A lone tryptophan, set in a helix among charged side chains, marked the binding site on this target, a response regulator transcription factor from Pseudomonadota (possibly just one domain of it). The binder was an antibody Fv.

Target sequence: LLRPHAAAPRRVPAPSAPLLSERERDVLRWISLGASNKVVAQKLAISPSTVRTHVENAFRKLESSTRAAATLKATQLGLL

Starting Fv: VH: QVQLVQSGAELKKPGSSVKVSCKASGYTFTEYYMNWVKQAPGQGLEWIGRIFPYDGNTHYNQDFKDKATLTVDKSTNTAYMELSSLRSEDTAVYYCARWTVTKRDDWGQGTLVTVSS VL: DIQMTQSPSTLSASVGDRVTITCKASENIIDDLSWYQQKPGKAPKLLIYGASSLQTGVPSRFSGSGSGTDFTLTISSLQPDDFATYYCGQTYSYPLTFGQGTKVEVK

Structure prediction before any mutation:
């Protein structure tokens, strides 16, 4: 995906911004839309174990323990 | 039942472009990703990318990001893949596919694109 | 990118043989591995998903095993309908990638 005007959509300084994988962002985007892990697995056609792994990794990287906190943090950092 | 019907074979000259269609029926088109896969003659499978028809969100294989453009027309339940600046290496069968997590995958019948002088 | 390496590339076998095909991922993909069968002129057909789950309608002579990086497809007793090319594929991370294929042909 290339968007010429999306160069700096994330104004968060690099040292504080977590480096989420494309899959972790993908999973968080579905979570932010209210999807359960089961629904995320169905939508992305990945195993439930894979969803859990990406969720856990994303939450750890965002230093968040709840879906609401992770969603808020990711939105504030421009990661969604 | 679920069907993915692709447009017919194409014979193209180098430097031109082609737009392959994939018409879906038998399910709610906007609720599932549509994937595109390349298979060059005698070769294996190569994922091009996927698009979510509801909002047009795409993920591309970096090898194809300057070659392929994925779009949808929700009013006709049709996914499209456009290949630009065709070269002989683009000669292949191209598949659209809907993949689900547990019990089903659905593939189009494939579209042969041949690029020759 | 996660590379998927199948072995062997080609396998000659007879009806009734036990056939084993391996797939190695360059990174841990947990169990997010599928196996596909493809016959000439046809689209691929899903056989196994989640490393070991048999797709509906697939004969029980097909089985999958493994997790992490090393995966195996087994056909317990090869049938005439099983001569085909087999691919593994991972959906753990983008880009989605496939093994190079294993052609199972009549001896």
């Amino acid at each position: 995906l290339l968007r010429p005007h999306a160069a700096a959509p994330r104004r968060v300084p690099a040292p504080s911004a977590p480096l989420l994988s494309e899959r972790e962002r993908d999973v968080l985007r579905w979570i932010s839309l209210g999807a359960s892990n089961k629904v995320v697995a169905q939508k992305l056609a990945i195993s439930p174990s894979t969803v859990r792994t990406h969720v856990e990794n994303a939450f750890r990287k965002l230093e968040s323990s709840t879906r609401a906190a992770a969603t808020l943090k990711a939105t504030q950092l421009g990661l969604l | 039942q679920v069907q993915l019907v692709q447009s017919g074979a194409e014979l193209k000259k180098p430097g031109s472009s082609v737009k392959v269609s994939c018409k879906a029926s038998g399910y709610t088109f906007t609720e599932y990703y549509m994937n595109w896969v390349k298979q060059a003659p005698g070769q294996g499978l190569e994922w091009i990318g996927r698009i979510f028809p509801y909002d047009g969100n795409t993920h591309y294989n970096q090898d194809f990001k300057d070659k392929a453009t994925l779009t949808v027309d929700k009013s006709t339940n049709t996914a499209y893949m456009e290949l630009s600046s065709l070269r002989s290496e683009d000669t292949a069968v191209y598949y659209c596919a809907r993949w689900t997590v547990t019990k089903r995958d659905d593939w189009g019948q494939g579209t042969l694109v041949t690029v020759s002088s | 990118d996660i590379q998927m390496t199948q072995s062997p590339s080609t396998l000659s076998a007879s009806v009734g043989d036990r056939v084993t095909i391996t797939c190695k991922a360059s990174e841990n993909i947990i169990d997010d591995l599928s196996w596909y069968q493809q016959k000439p002129g046809k689209a691929p057909k899903l056989l196994i998903y989640g490393a070991s789950s048999l797709q509906t309608g697939v004969p029980s002579r097909f089985s999958g095993s493994g997790s992490g990086t090393d995966f195996t497809l087994t056909i317990s007793s090869l049938q005439p309908d099983d001569f085909a090319t087999y691919y593994c594929g991972q959906t753990y991370s983008y880009p989605l990638t496939f093994g190079q294929g294993t052609k199972v042909e009549v001896k």

The structures and effects described here are a model's predictions, plausible but untested by experiment. Numbering is sequential along each chain. Antibody residues carry VH or VL, and residues without a prefix belong to the target.

At the start, VH Y33 and VH F52 lay against that tryptophan, W30, and VH D55 formed a salt bridge with R29. VL CDR1 covered the stretch from I46 to T53, while VL CDR3 met E22, R23, D26, T50 and H54. Each variant was compared with its parent, the best design up to that point.

## Variant 1

VH F52M, VL D31M and VL S93I together were predicted to be very harmful. In the parent, VH F52 had packed on W30, VL D31 had hydrogen-bonded to S47, and VL S93 had grazed R23. The variant could not be placed on the target with confidence, so no single mutation could be blamed.

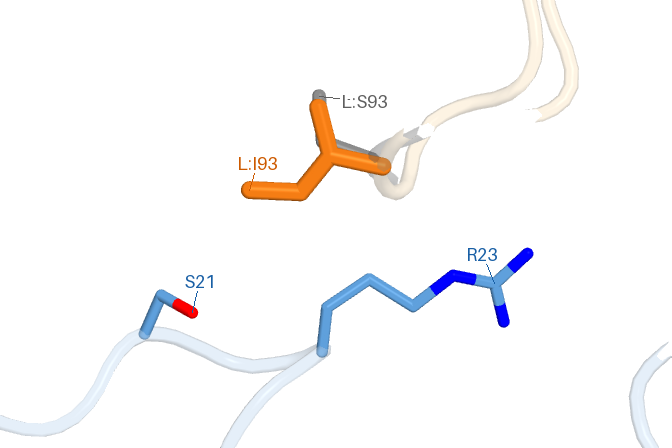
VL S93I near S21 and R23, overlaid on the parent's pose, with the old side chain gray, the new one orange and target residues blue. In every panel, a dashed line is a polar contact in that particular model; the description keeps to bonds found in a majority of the models.

## Variant 2

VL S93G left predicted binding essentially unchanged. Glycine, like serine, only brushed R23, suggesting that the serine hydroxyl had contributed little. VH H59 gained some packing on D26, but the starting design remained the parent.

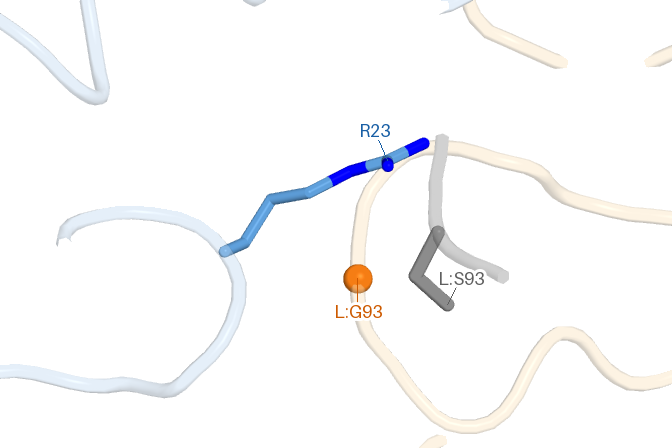
VL S93G beside R23.

## Variant 3

VL T91N was expected to help. This CDR3 position kept its backbone hydrogen bond to R23 and added a bond to the backbone of A45, while VL Y92 gained packing on T53. The asparagine amide reaches farther than a threonine hydroxyl, which probably let it find the main chain of the target's loop. This variant became the parent.

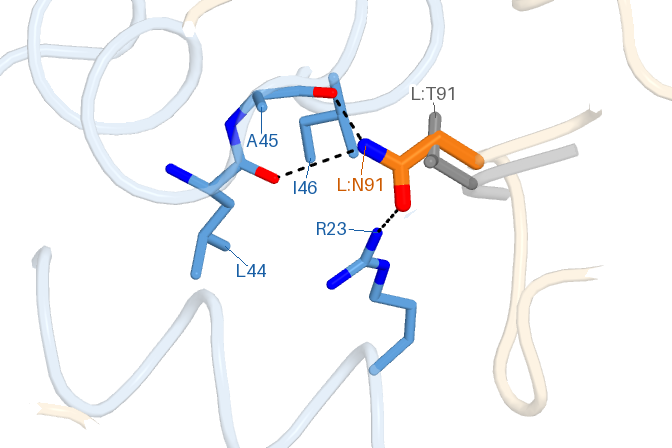
VL T91N with R23, L44, A45 and I46.

## Variant 4

With VL Y92F and VL L96F, predicted binding was sharply reduced. VL F92 kept the packing on T50 and H54 and its backbone bond to H54, but lost the contacts with R23 and T53. VL F96 pressed on R23, which the leucine had scarcely reached. Hydrogen bonds from VH R50 to the L44 backbone and from VH H59 to D26 also disappeared. Either the missing hydroxyl or the added bulk might have disturbed the fit.

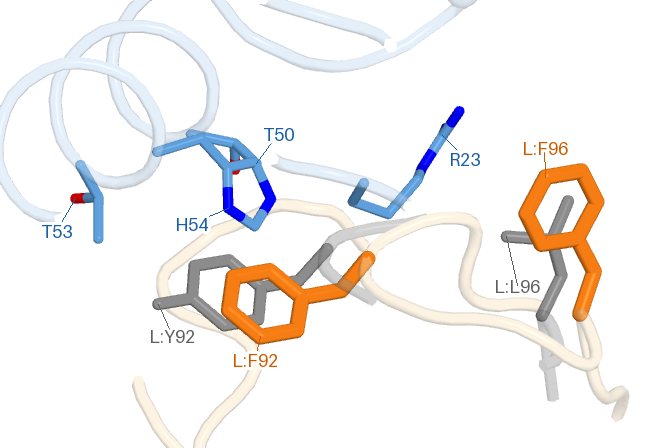
VL Y92F and VL L96F with R23, T50, T53 and H54.

## Variant 5

Predicted binding improved with VH V101Y. In the parent, this CDR3 valine had packed on A41 and Q42. Tyrosine lay along Q42, A45, I46, S47 and P48 and made a backbone hydrogen bond to Q42. Its broad ring seemed better able to cover this loop than a short, branched side chain. The mutation was carried forward.

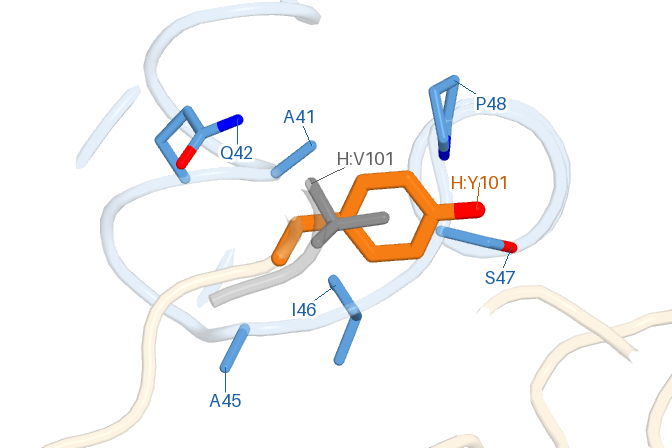
VH V101Y against A41, Q42 and the A45 to P48 stretch.

## Variant 6

VL S93D was predicted to be harmless, though no improvement. Despite its complementary charge, the aspartate remained at the fringe of R23, as serine had. VH H59 picked up packing on D26, and the parent was retained.

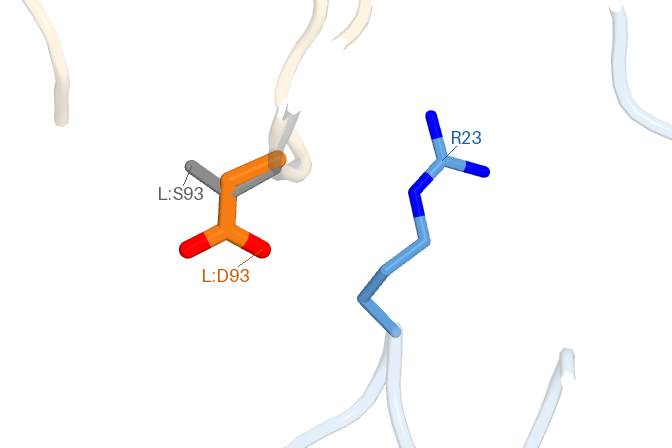
VL S93D beside R23.

## Variant 7

The combination of VL I30L, VL D32E and VL S93D was expected to help. VL L30 packed on T50 and T53, where isoleucine had met S49 and T53. VL E32 preserved the aspartate's hydrogen bonds to T50 and the S47 backbone and added one to the S47 side chain, plausibly through its longer reach. VL D93 now packed on R23 and bonded to its backbone.

Elsewhere, VH F52 gained packing on K43 and VH N57 on R29, while the bonds from VL D31 to S47 and VL Y94 to R23 were lost. VL S93D had been neutral alone, so the gain probably required at least one CDR1 mutation. All three entered the new parent.

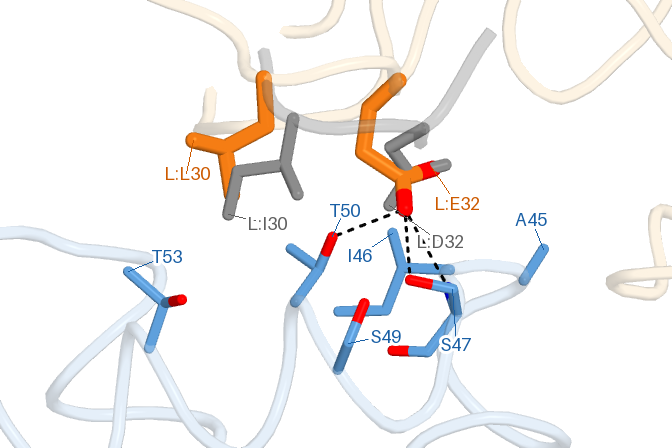
VL D32E and VL I30L with I46, S47, S49, T50 and T53.

## Variant 8

VH W99L with VH T102G was predicted to be helpful. Their own contacts did not explain why: VH position 99 only grazed A45 before and after, and VH position 102 had no stable target contact in either form. VH Y33 gained a hydrogen bond to D26, although VH R50 came near the like-charged R29 and VH Y101 lost its packing on P48. Smaller side chains may have let CDR3 settle differently. Both mutations were kept.

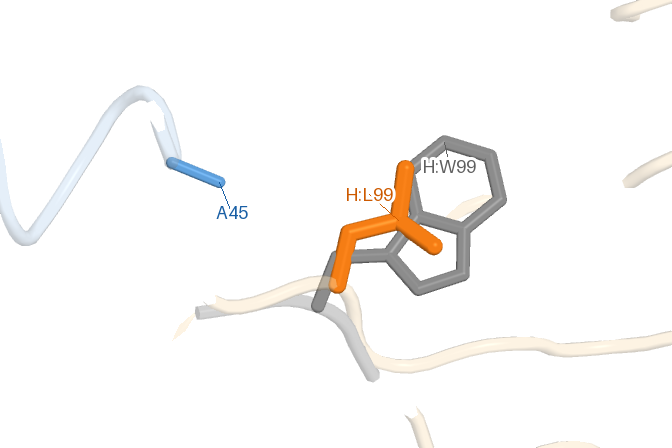
VH W99L near A45.

## Variant 9

Reverting two positions with VH Y101V and VL N91T was expected to hurt badly. Valine made only glancing contact with Q42 and A45, where tyrosine had covered A45, I46 and S47. In this parent, VL N91 had bonded to R23 and the L44 and A45 backbone and packed on I46; threonine retained only its backbone bond to R23. A new salt bridge from VH E31 to K43 did not compensate, consistent with the earlier gains at both positions.

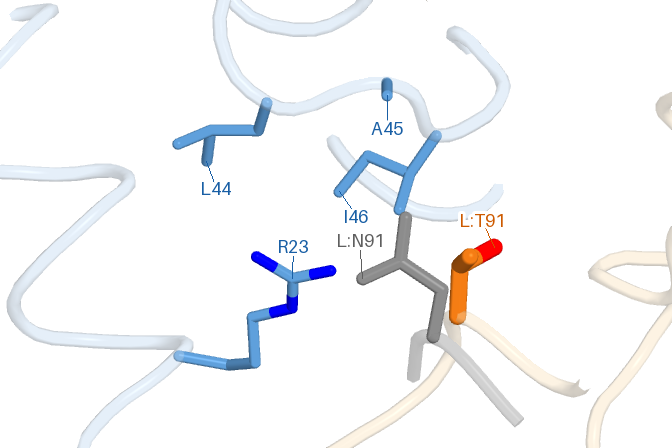
VL N91T with R23, L44, A45 and I46.

## Variant 10

VL E32I alone greatly reduced predicted binding. Glutamate had packed on I46 and T50 and hydrogen-bonded to S47 and T50. Isoleucine's side chain cannot make such bonds, a likely reason why no reliable pose emerged.

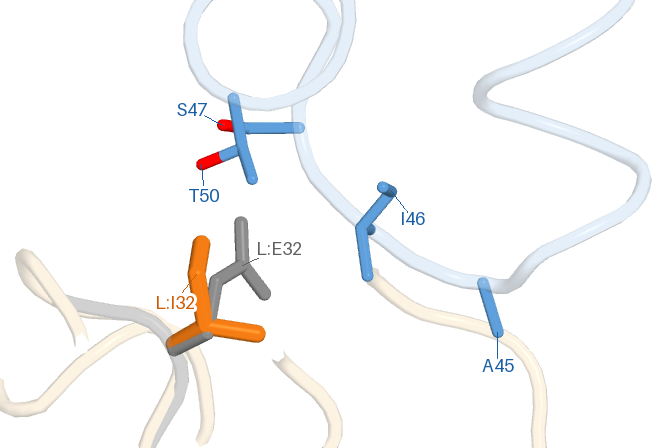
VL E32I overlaid on the parent's pose, with A45, I46, S47 and T50.

## Variant 11

VH Y33N, VH Y101F and VL Y94I were together predicted to be severely harmful. VH Y33 had bonded to D26, R29 and W30 and packed on W30, K43 and L44. VH Y101 had covered A45 to S47, and VL Y94 had lain against E22, R23 and D26, bonding to the last. With all three tyrosines replaced, the model found no convincing complex, leaving their individual importance unresolved.

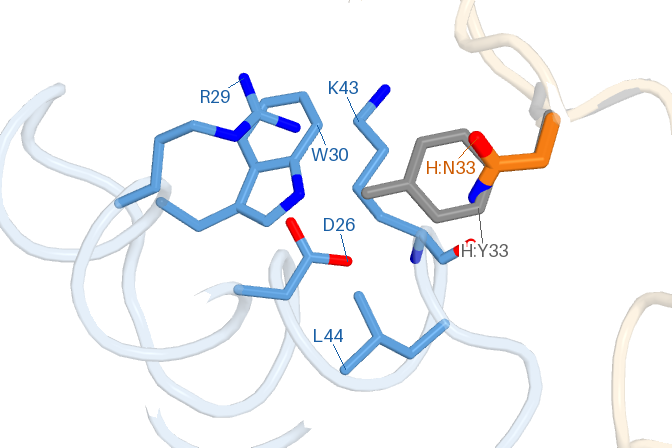
VH Y33N overlaid on the parent's pose, with D26, R29, W30, K43 and L44.

## Variant 12

Predicted binding was much reduced by VH Y32A, VL D31Q and VL D93Y. Beforehand, VH Y32 had packed on Q42, VL D31 had skimmed S47 and T50, and VL D93 had engaged R23. Losing a ring at one site or crowding R23 with another might have mattered, but the new pose was too uncertain to tell.

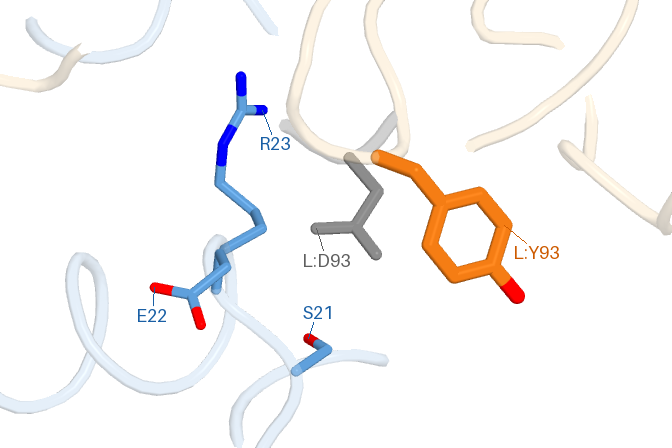
VL D93Y overlaid on the parent's pose, with S21, E22 and R23.

## Variant 13

VL Y92L was expected to hurt considerably. Tyrosine had packed on T50 and H54 and made a backbone bond to H54, whereas leucine made only marginal contact with these residues and R23. VH Y33 also lost its bonds to D26 and R29, and gains elsewhere, including VH Y101 on P48, did not make up the difference. Hydrophobicity alone apparently could not replace the tyrosine.

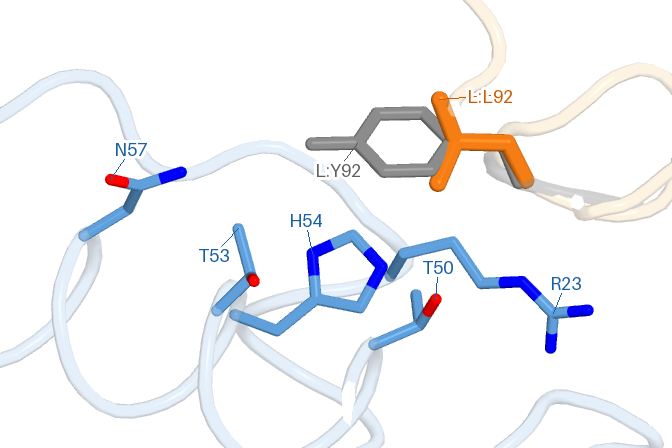
VL Y92L with R23, T50, T53, H54 and N57.

## Variant 14

For VL E32L, the prediction was a large reduction in binding. Leucine preserved the packing on I46 and T50 but lost the hydrogen bonds to S47 and T50. Together with the isoleucine result, this suggested that the glutamate's polar tip mattered more than its bulk.

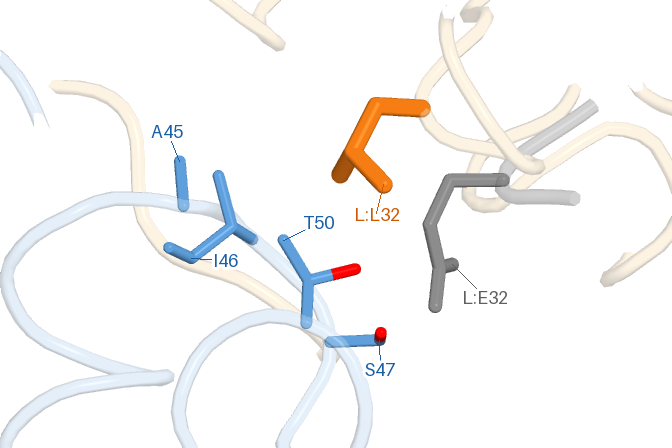
VL E32L with A45, I46, S47 and T50.

## Variant 15

VL Y92T was predicted to be harmful. Threonine kept the backbone bond to H54 but gave up the packing on T50 and H54. That surviving bond may explain why it fared less badly than leucine, although phenylalanine had also kept it in the much poorer double mutant.

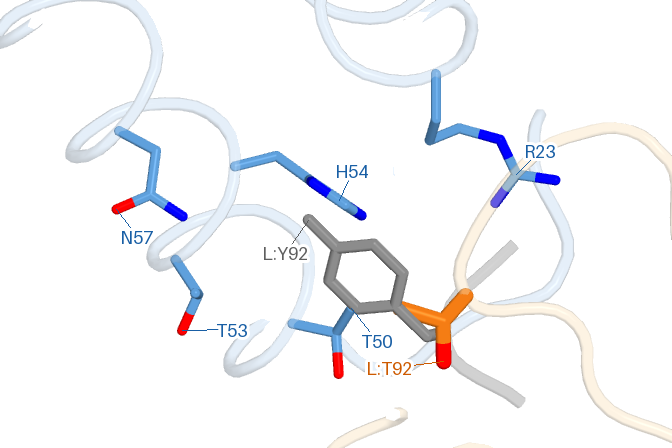
VL Y92T with R23, T50, T53, H54 and N57.

## Variant 16

Combining VH N57F, VL E32R and VL D93N reduced predicted binding drastically. The residues replaced had all made hydrogen bonds: VH N57 to R29, VL E32 to S47 and T50, and VL D93 to the R23 backbone. No trustworthy pose remained. Arginine, a donor, was probably a poor substitute for an accepting carboxylate, but its effect was not isolated.

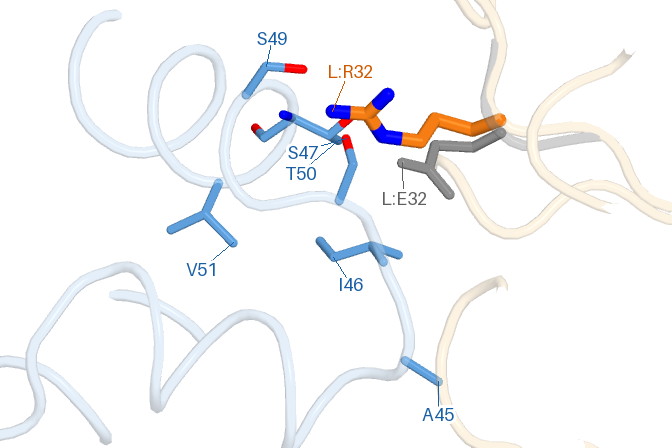
VL E32R overlaid on the parent's pose, with I46, S47, S49 and T50.

## Variant 17

VL Y92N, VL D93A and VL Y94F, three neighbors in CDR3, were expected to hurt substantially. VL N92 hydrogen-bonded to H54 but lacked the ring's packing, and VL A93 lost hold of R23. VL F94 still packed on E22, R23 and D26 but had no hydroxyl for D26. VH Y33 lost its D26 bond too, and VH R50 approached the like-charged R23. The damage may have been cumulative.

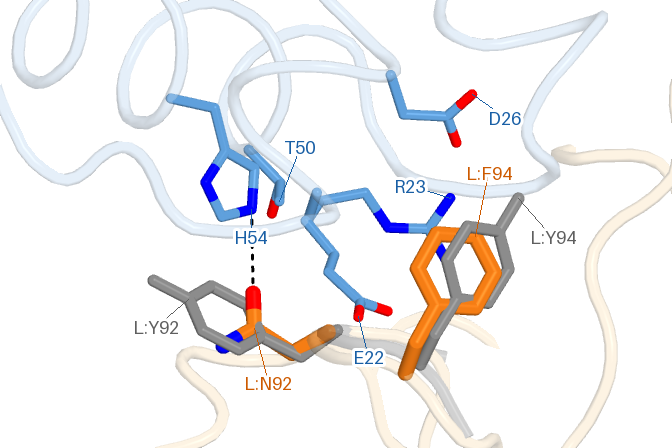
VL Y94F and VL Y92N with E22, R23, D26, T50 and H54, the parent overlaid on the new pose.

## Variant 18

VH Y32K, VH Y33G and VH Y101W lowered predicted binding. Lysine only grazed Q42, where tyrosine had packed, and glycine gave up all of VH Y33's contacts around W30. Tryptophan covered A45, I46 and S47 as tyrosine had. New contacts from VH F52 to L44 and from the VL Y92 backbone to R23 may have cushioned the loss.

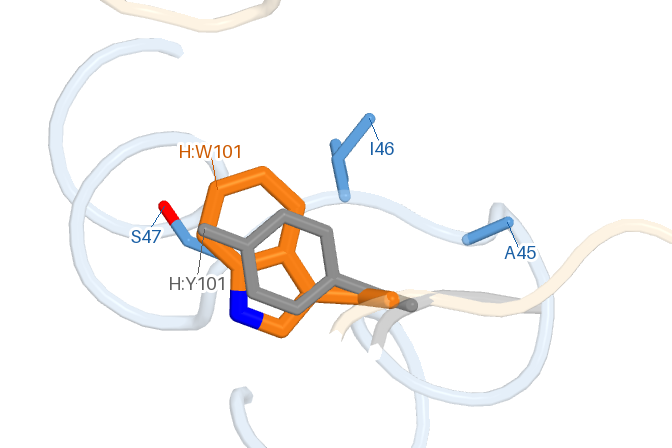
VH Y101W against A45, I46 and S47.

## What the target wants

The best design was variant 8, with predicted binding far better than at the start and a confidently modelled interface. It carried VH W99L, V101Y and T102G, and VL I30L, D32E, T91N and S93D.

Final Fv: VH: QVQLVQSGAELKKPGSSVKVSCKASGYTFTEYYMNWVKQAPGQGLEWIGRIFPYDGNTHYNQDFKDKATLTVDKSTNTAYMELSSLRSEDTAVYYCARLTYGKRDDWGQGTLVTVSS VL: DIQMTQSPSTLSASVGDRVTITCKASENILDELSWYQQKPGKAPKLLIYGASSLQTGVPSRFSGSGSGTDFTLTISSLQPDDFATYYCGQNYDYPLTFGQGTKVEVK

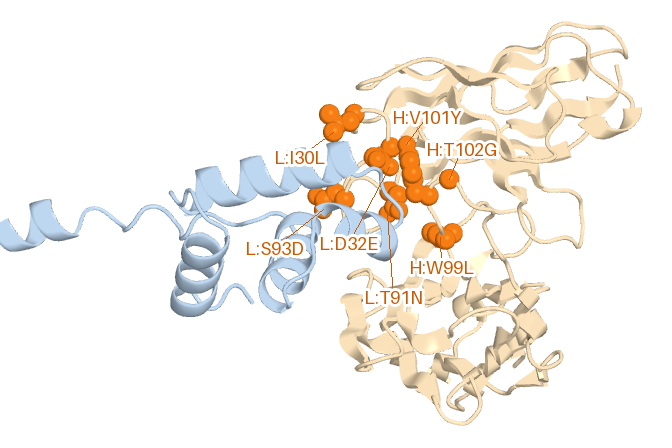
The final complex, with the target pale blue, the binder pale orange and side chains that differ from the start as orange spheres.

The predictions favored covering the target's A45 to S47 loop with both a ring and polar groups: tyrosine at VH 101 for packing, asparagine at VL 91 for the L44 and A45 backbone, and a carboxylate at VL 32 for S47 and T50, with glutamate in the best design. They also favored tyrosine at VL 92 against T50 and H54.

On the other side of the site, the best model used VH Y33 and VH F52 around W30, VH D55 and VH N57 at R29, and VL Y94 at D26. These were never mutated alone, so the case for keeping them rested mainly on their contacts. VL 93 tolerated serine, glycine or aspartate, and smaller residues at VH 99 and VH 102 helped as a pair.

The predictions argued most clearly against aliphatic side chains at VL 32, leucine or threonine at VL 92, and returning to the shorter residues at VH 101 and VL 91.